Target, a C-type lysozyme inhibitor domain-containing protein from Pseudoalteromonas: MTTSKALTTLPLFLIASCQATESDTNTVFKCYVDNPAPIYVVASKVGNTYALTHFEHPKLKLDIGSTADSVNKSSYHRALVSEHSMHFSYDENKVVISDYHSEELGTLTQEYSVTFTQGDNKQYWLCNDKSESTLPTIEDFD

Starting minibinder, 67 residues: QEEVISEEQRDELRRMLRQIFRQEVYQRINPETPQGREQLREERKEAADIVERILEIIIRILRILRQ

The site lay across several target strands and their neighbouring loops. On binder helix 1, Gln19, Gln23 and Gln27 hydrogen-bonded to the backbone of the target's Lys122 to Leu126 stretch, while binder Arg22 and Tyr26 rested against target Tyr124. On binder helix 2, Arg37, Glu38, Arg41 and Arg44 faced a mix of aromatic and charged target residues, including Tyr76, Arg78, Glu83, Tyr100, Glu104 and Glu111.

Every structure and outcome here is a computed prediction, and none was tested at the bench. Each mutant was built on the incumbent, meaning the best design up to that point, and compared with it.

## Mutant 1: Q23L, E32G, R44I

The modelled interface after Q23L, E32G and R44I was far less stable. Binder Gln23 had hydrogen-bonded to the backbone of target Lys122 and Tyr124, binder Glu32 had engaged target His87 and Lys94, and binder Arg44 had formed salt bridges with target Glu83 and Glu111. None of the new side chains can make such bonds. That may explain the drop, but no reliable pose emerged, and the blame could not be divided.

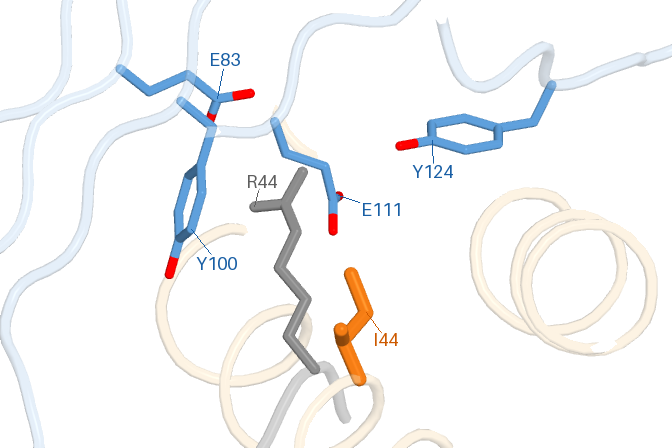
R44I laid onto the incumbent's pose near target Glu83, Tyr100 and Glu111, with the old side chain gray, the new one orange and target residues blue. These views use one predicted model apiece and draw its polar contacts as dashes; the text follows the consensus of the predictions, so the two can differ.

## Mutant 2: R18K, Y26W, R41K

Predicted affinity following R18K, Y26W and R41K turned out lower. Binder Arg18 had only grazed the target, so the likelier suspects were Tyr26, which lay against target Tyr124, and Arg41, which paired with target Glu104. Tryptophan is bulkier than tyrosine, and lysine keeps arginine's charge without its broad, flat tip. Either could have spoiled the fit, though the new contacts were uncertain.

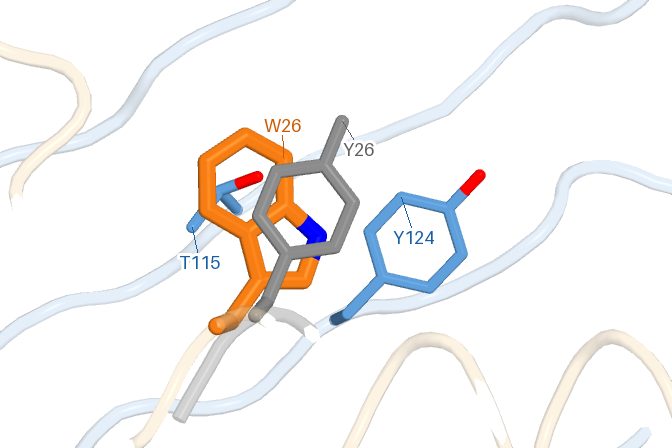
Y26W beside target Thr115 and Tyr124.

## Mutant 3: R41Q, R44Q

R41Q with R44Q appeared to impair predicted binding. Between them, these helix 2 arginines had made salt bridges to target Glu83, Glu104 and Glu111. Glutamine can still hydrogen-bond, but it is shorter and neutral. The mutant could not be placed with confidence, so my reading is only an inference: this acidic patch favored positive charge opposite it.

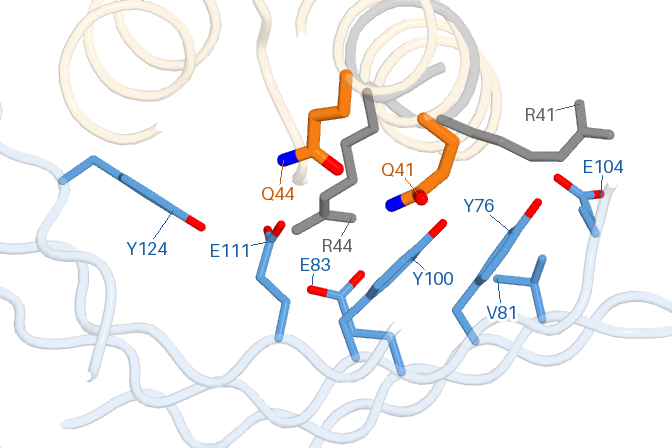
R41Q and R44Q overlaid on the incumbent's pose, with target Glu83, Tyr100, Glu104 and Glu111.

## Mutant 4: R18F, R22F

So here's the deal with the R18F, R22F mutant: it was predicted to bind about the same. The pose shifted, and binder Phe18 settled against target Ala79 and Glu104. Binder Arg22's salt bridge to target Glu111 and its contact with Tyr124 disappeared, and Phe22 found no lasting partner. Binder Arg41 picked up target Glu83 and Tyr100, which may have offset the losses. The starting design remained the incumbent.

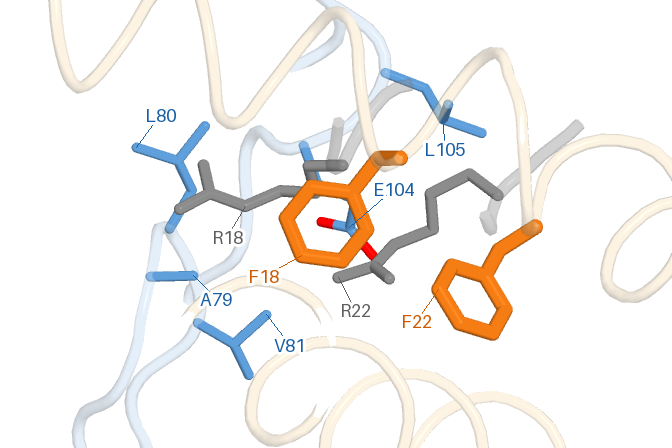
R18F and R22F near target Ala79 and Glu104, with the old binder laid onto the new pose.

## Mutant 5: E32D, R37Y

Once the binder took on E32D and R37Y, its expected engagement was impaired. Aspartate kept the charge of binder Glu32 but offered less reach toward target His87 and Lys94. Tyrosine put a stiff, neutral ring where binder Arg37 had hydrogen-bonded to target Ser74 and lain against Tyr76. Without a dependable pose, either remained a possible cause.

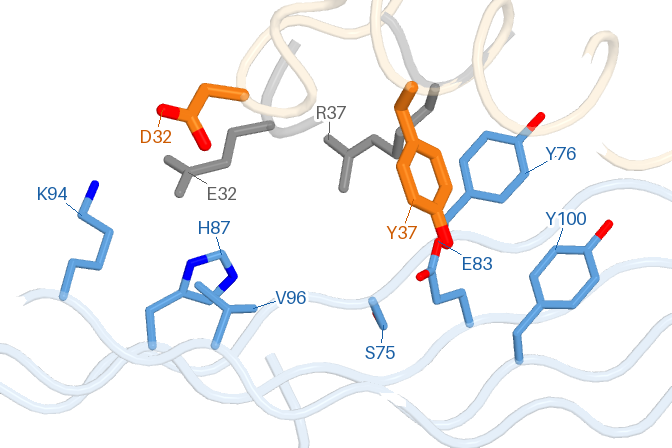
R37Y and E32D overlaid on the incumbent's pose, near target Tyr76, His87 and Lys94.

## Mutant 6: M16I, R37Y

In the modelled complex, M16I plus R37Y was an affinity-reducing change. Binder Met16 had leaned on target Asn35, a contact that the shorter, branched isoleucine might not reproduce, although the new geometry was unresolved. A second setback involving R37Y suggested that arginine suited target Ser74 and Tyr76 better, but that mutation was never tried alone.

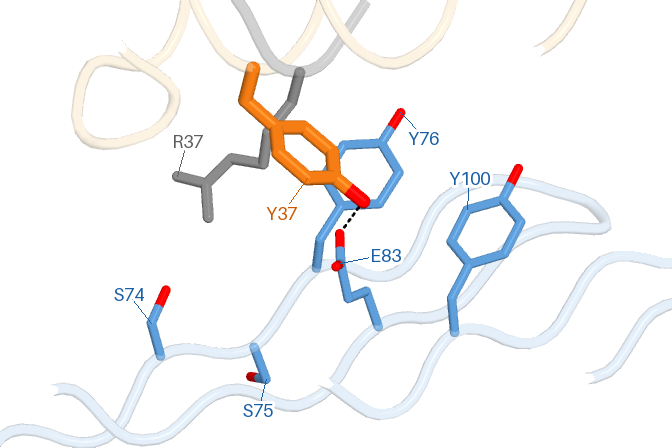
R37Y with target Ser74, Ser75 and Tyr76.

## Mutant 7: M16H, Q19M

The predicted interface after M16H and Q19M was less stable. Binder Gln19 had hydrogen-bonded to the backbone of target Tyr124 and Leu126, and methionine has no amide with which to satisfy an exposed strand. Histidine also changed the shape and polarity facing target Asn35. No trustworthy pose was available to separate those effects.

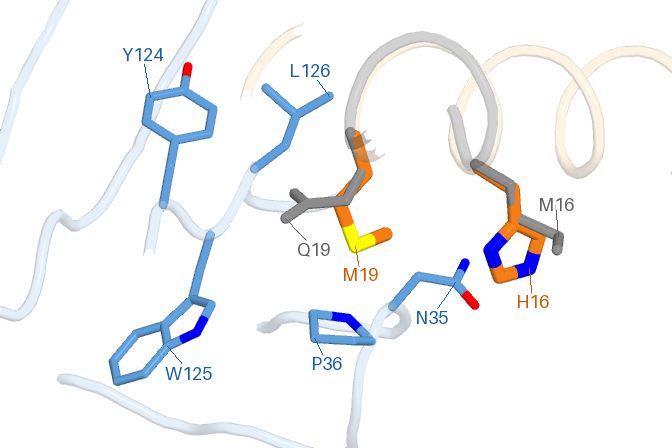
Q19M and M16H laid onto the incumbent's pose, near target Asn35, Tyr124 and Leu126.

## Mutant 8: R37E, R44Q

Computed affinity following R37E and R44Q came out lower. One mutation reversed the charge next to target Ser74 and Tyr76, and the other removed the positive partner of target Glu83 and Glu111. The binder's placement was uncertain, but a less positive helix 2 was probably a poorer match for this acidic surface.

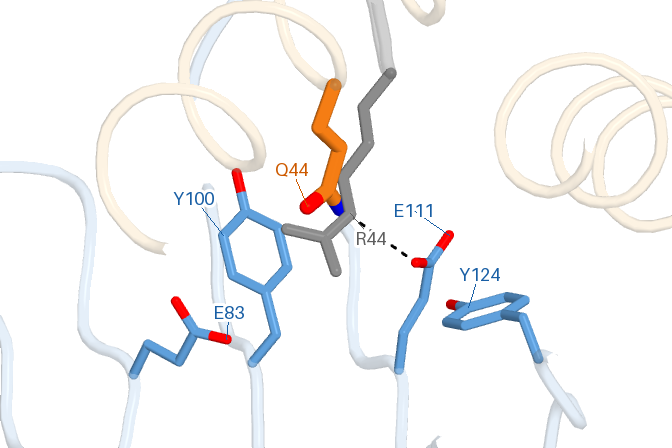
R44Q among target Glu83, Tyr100 and Glu111.

## Mutant 9: R22K, R41H

R22K with R41H appeared to weaken modelled binding, and no clear pose came out. Binder Arg22 had already been replaced without net cost in mutant 4, which pointed suspicion toward position 41. Histidine is short and mostly uncharged at neutral pH, so it would struggle to maintain the salt bridge to target Glu104.

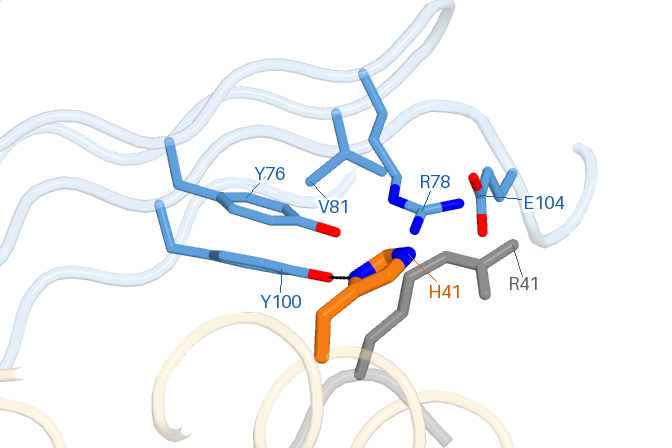
R41H near target Tyr76, Arg78 and Glu104.

## Mutant 10: R22N, K45W

The deal with R22N plus K45W was that predicted binding stayed about level. Binder Asn22 gave up the salt bridge to target Glu111 but hydrogen-bonded to Tyr124. Binder Trp45 lay against target Glu104 and Leu105, where lysine had made only glancing contact with Glu104. Meanwhile, binder Arg18 took over the pairing with target Glu111, perhaps making Arg22 dispensable. Neither mutation was kept.

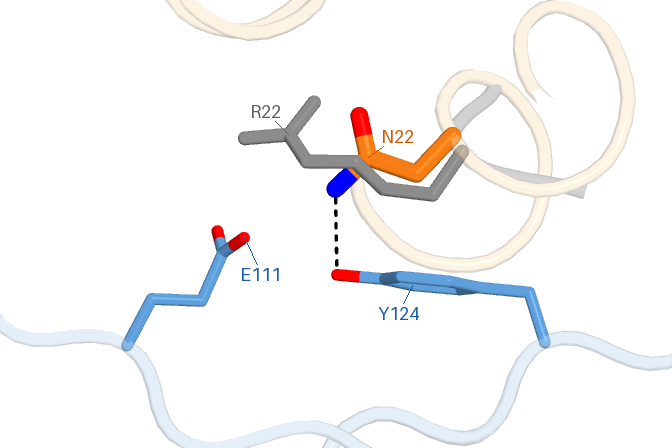
R22N beside target Glu111 and Tyr124.

## Mutant 11: M16K, E32K

With M16K and E32K on board, the binder's predicted engagement was severely impaired. Binder Glu32 had formed a salt bridge with target Lys94, so lysine there could have turned attraction into repulsion. M16K added a charge where methionine had simply rested on target Asn35. There was no credible pose against which to check either idea.

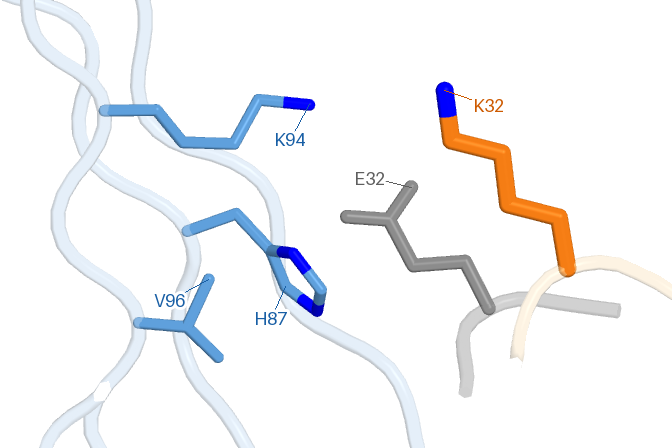
E32K overlaid on the incumbent's pose, with target His87, Lys94 and Val96.

## Mutant 12: R18L, K45R

For the computed complex, R18L plus K45R was an affinity-neutral change. Two marginal binder positions gained firmer contacts: Leu18 met target Leu126, and Arg45 formed a salt bridge with target Glu104. Binder Arg41 also paired with target Glu83, while binder Gln27 stopped packing against target Lys122. The added contacts brought no evident net benefit, and the starting design stayed on.

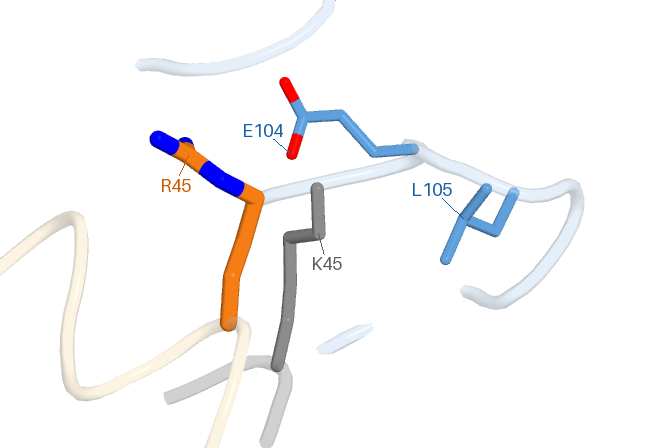
K45R next to target Glu104 and Leu105.

## Mutant 13: Q19R, R44K

After Q19R and R44K, the modelled interface was less stable. Arginine at binder position 19 was longer than glutamine and lacked its hydrogen-bond acceptor, plausibly a poor match for the target backbone. Lysine at 44 retained the charge but might not have spanned target Glu83 and Glu111 as arginine did. The new contacts could not be established.

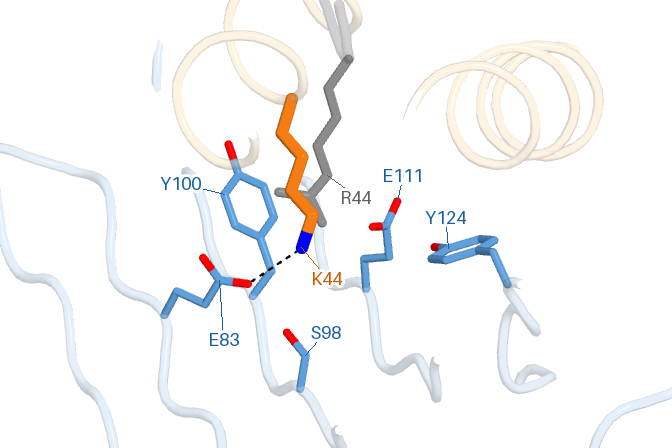
R44K with target Glu83, Tyr100 and Glu111.

## Mutant 14: F21Q, R22M, A48M

Predicted affinity following F21Q, R22M and A48M turned out higher, and this mutant became the incumbent. Binder Met22 kept the contact with target Tyr124, offering the ring a flexible, nonpolar partner, while binder Arg18 inherited the salt bridge to target Glu111. Binder Tyr26 and Arg41 gained packing against target Gln123 and Tyr100, respectively.

Binder position 21 had no steady contact before or after, and Met48 merely brushed target Glu111. The contacts therefore said little about those two mutations, and the credit belonged to the trio.

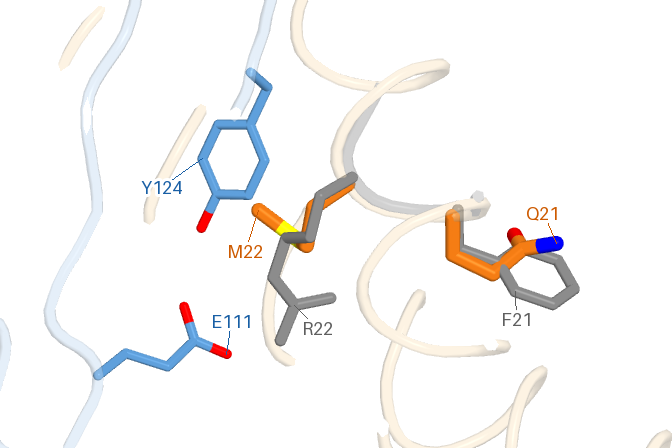
R22M and F21Q with target Glu111 and Tyr124.

## Mutant 15: I5L, R18F

I5L with R18F appeared to improve predicted binding greatly, and both were carried forward. Binder Phe18 surrendered arginine's salt bridge and nestled against target Leu108, Glu111 and Leu126, where the leucines plausibly made a good seat for a hydrophobic ring. Binder Arg15 gained a hydrogen bond to the backbone of target Cys127, and binder Gln19 traded its bond to the target's Leu126 backbone for packing against Tyr124 and Leu126. Binder Tyr26 lost contact with target Thr117 and Lys122.

Binder position 5 had no steady target contact, making R18F the likelier driver, though it was not isolated. The same mutation had given no net gain alongside R22F, in a shifted pose, so its neighbours probably mattered.

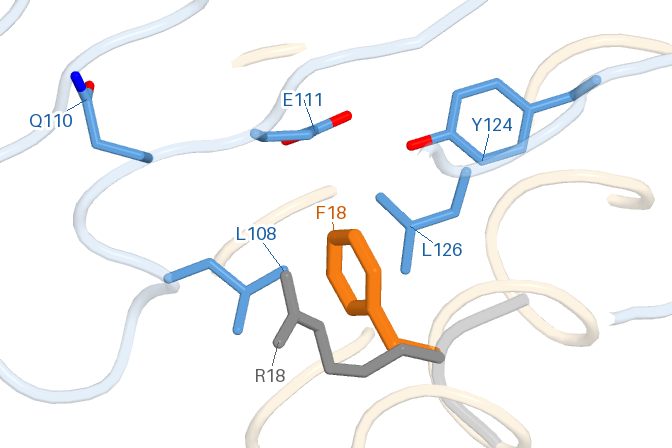
R18F among target Leu108, Glu111 and Leu126.

## Mutant 16: M22V, Q27W, E32S

Here's the deal with M22V, Q27W and E32S: the mutant was predicted to bind far worse than the new incumbent, with no convincing pose. Valine may have been too short to reach target Tyr124, and tryptophan removed the amide that had bonded to the backbone of target Lys122. Binder Glu32 by now only skimmed target His87, so its contacts offered little explanation.

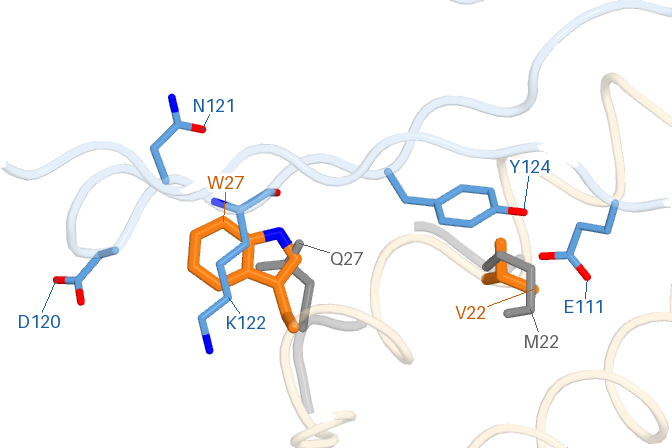
M22V and Q27W laid onto the incumbent's pose, near target Lys122 and Tyr124.

## Mutant 17: Q23M, E32K, K45R

When the binder took on Q23M, E32K and K45R, its expected engagement fell sharply, and the incumbent stood. Methionine could not replace binder Gln23's hydrogen bonds to the backbone of target Lys122 and Tyr124, and E32K again reversed a charge in the binder's loop. Binder Lys45 had by then paired with target Glu104, as arginine did in mutant 12, so K45R seemed the least likely culprit. The pose was too uncertain to confirm this.

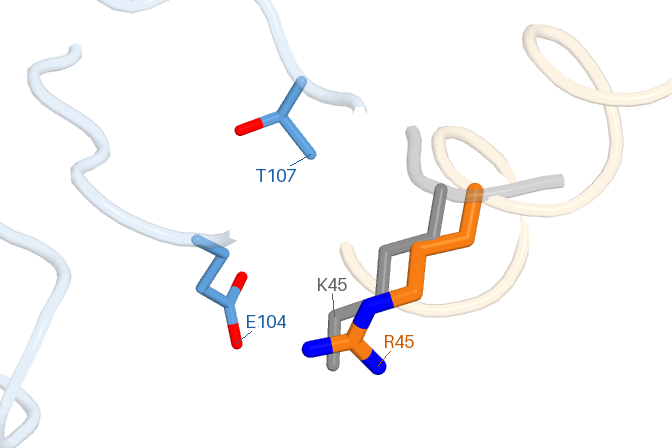
K45R overlaid on the incumbent's pose, beside target Glu104 and Thr107.

## What this target wanted

The best design was mutant 15, which carried I5L, R18F, F21Q, R22M and A48M and was predicted to bind far better than the start: QEEVLSEEQRDELRRMLFQIQMQEVYQRINPETPQGREQLREERKEAMDIVERILEIIIRILRILRQ

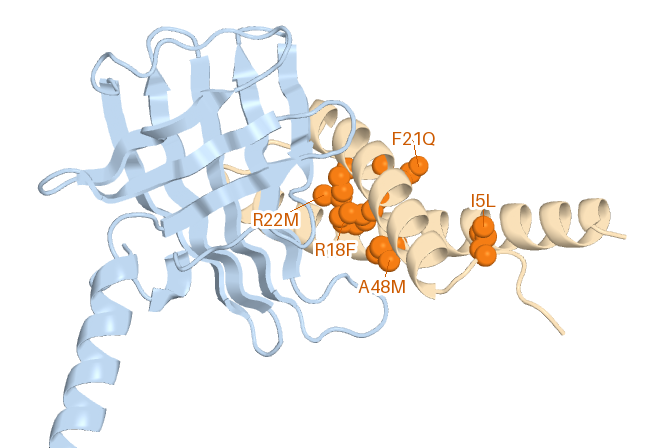
The whole final complex, with the target pale blue, the binder pale orange and side chains that differ from the start as orange spheres.

On binder helix 1, the predictions favored glutamines at 19, 23 and 27, whose amides bonded to the target backbone at Lys122 and Tyr124. Beside them, they favored nonpolar or aromatic packing: binder Phe18 against target Leu108 and Leu126, binder Met22 and Tyr26 against target Tyr124, and binder Met16 against target Asn35.

On helix 2, they favored keeping arginines at 37, 41 and 44, which lay against target Tyr76 or Tyr100, with the latter two bridging to target Glu104 and Glu111. Binder Glu38, never varied, paired with target Arg78, binder Lys45 paired with target Glu104, and binder Met48 ended up against the target's Gly106 to Leu108 loop.

The changes to avoid were replacing those glutamines or arginines, even with lysine at 41 or 44, and removing the negative charge at binder position 32. Every large predicted loss included that removal, although Glu32's faint final contact did not explain why. Because the mutations always came in groups, these preferences were inferred from recurring patterns, and no single residue's contribution was isolated.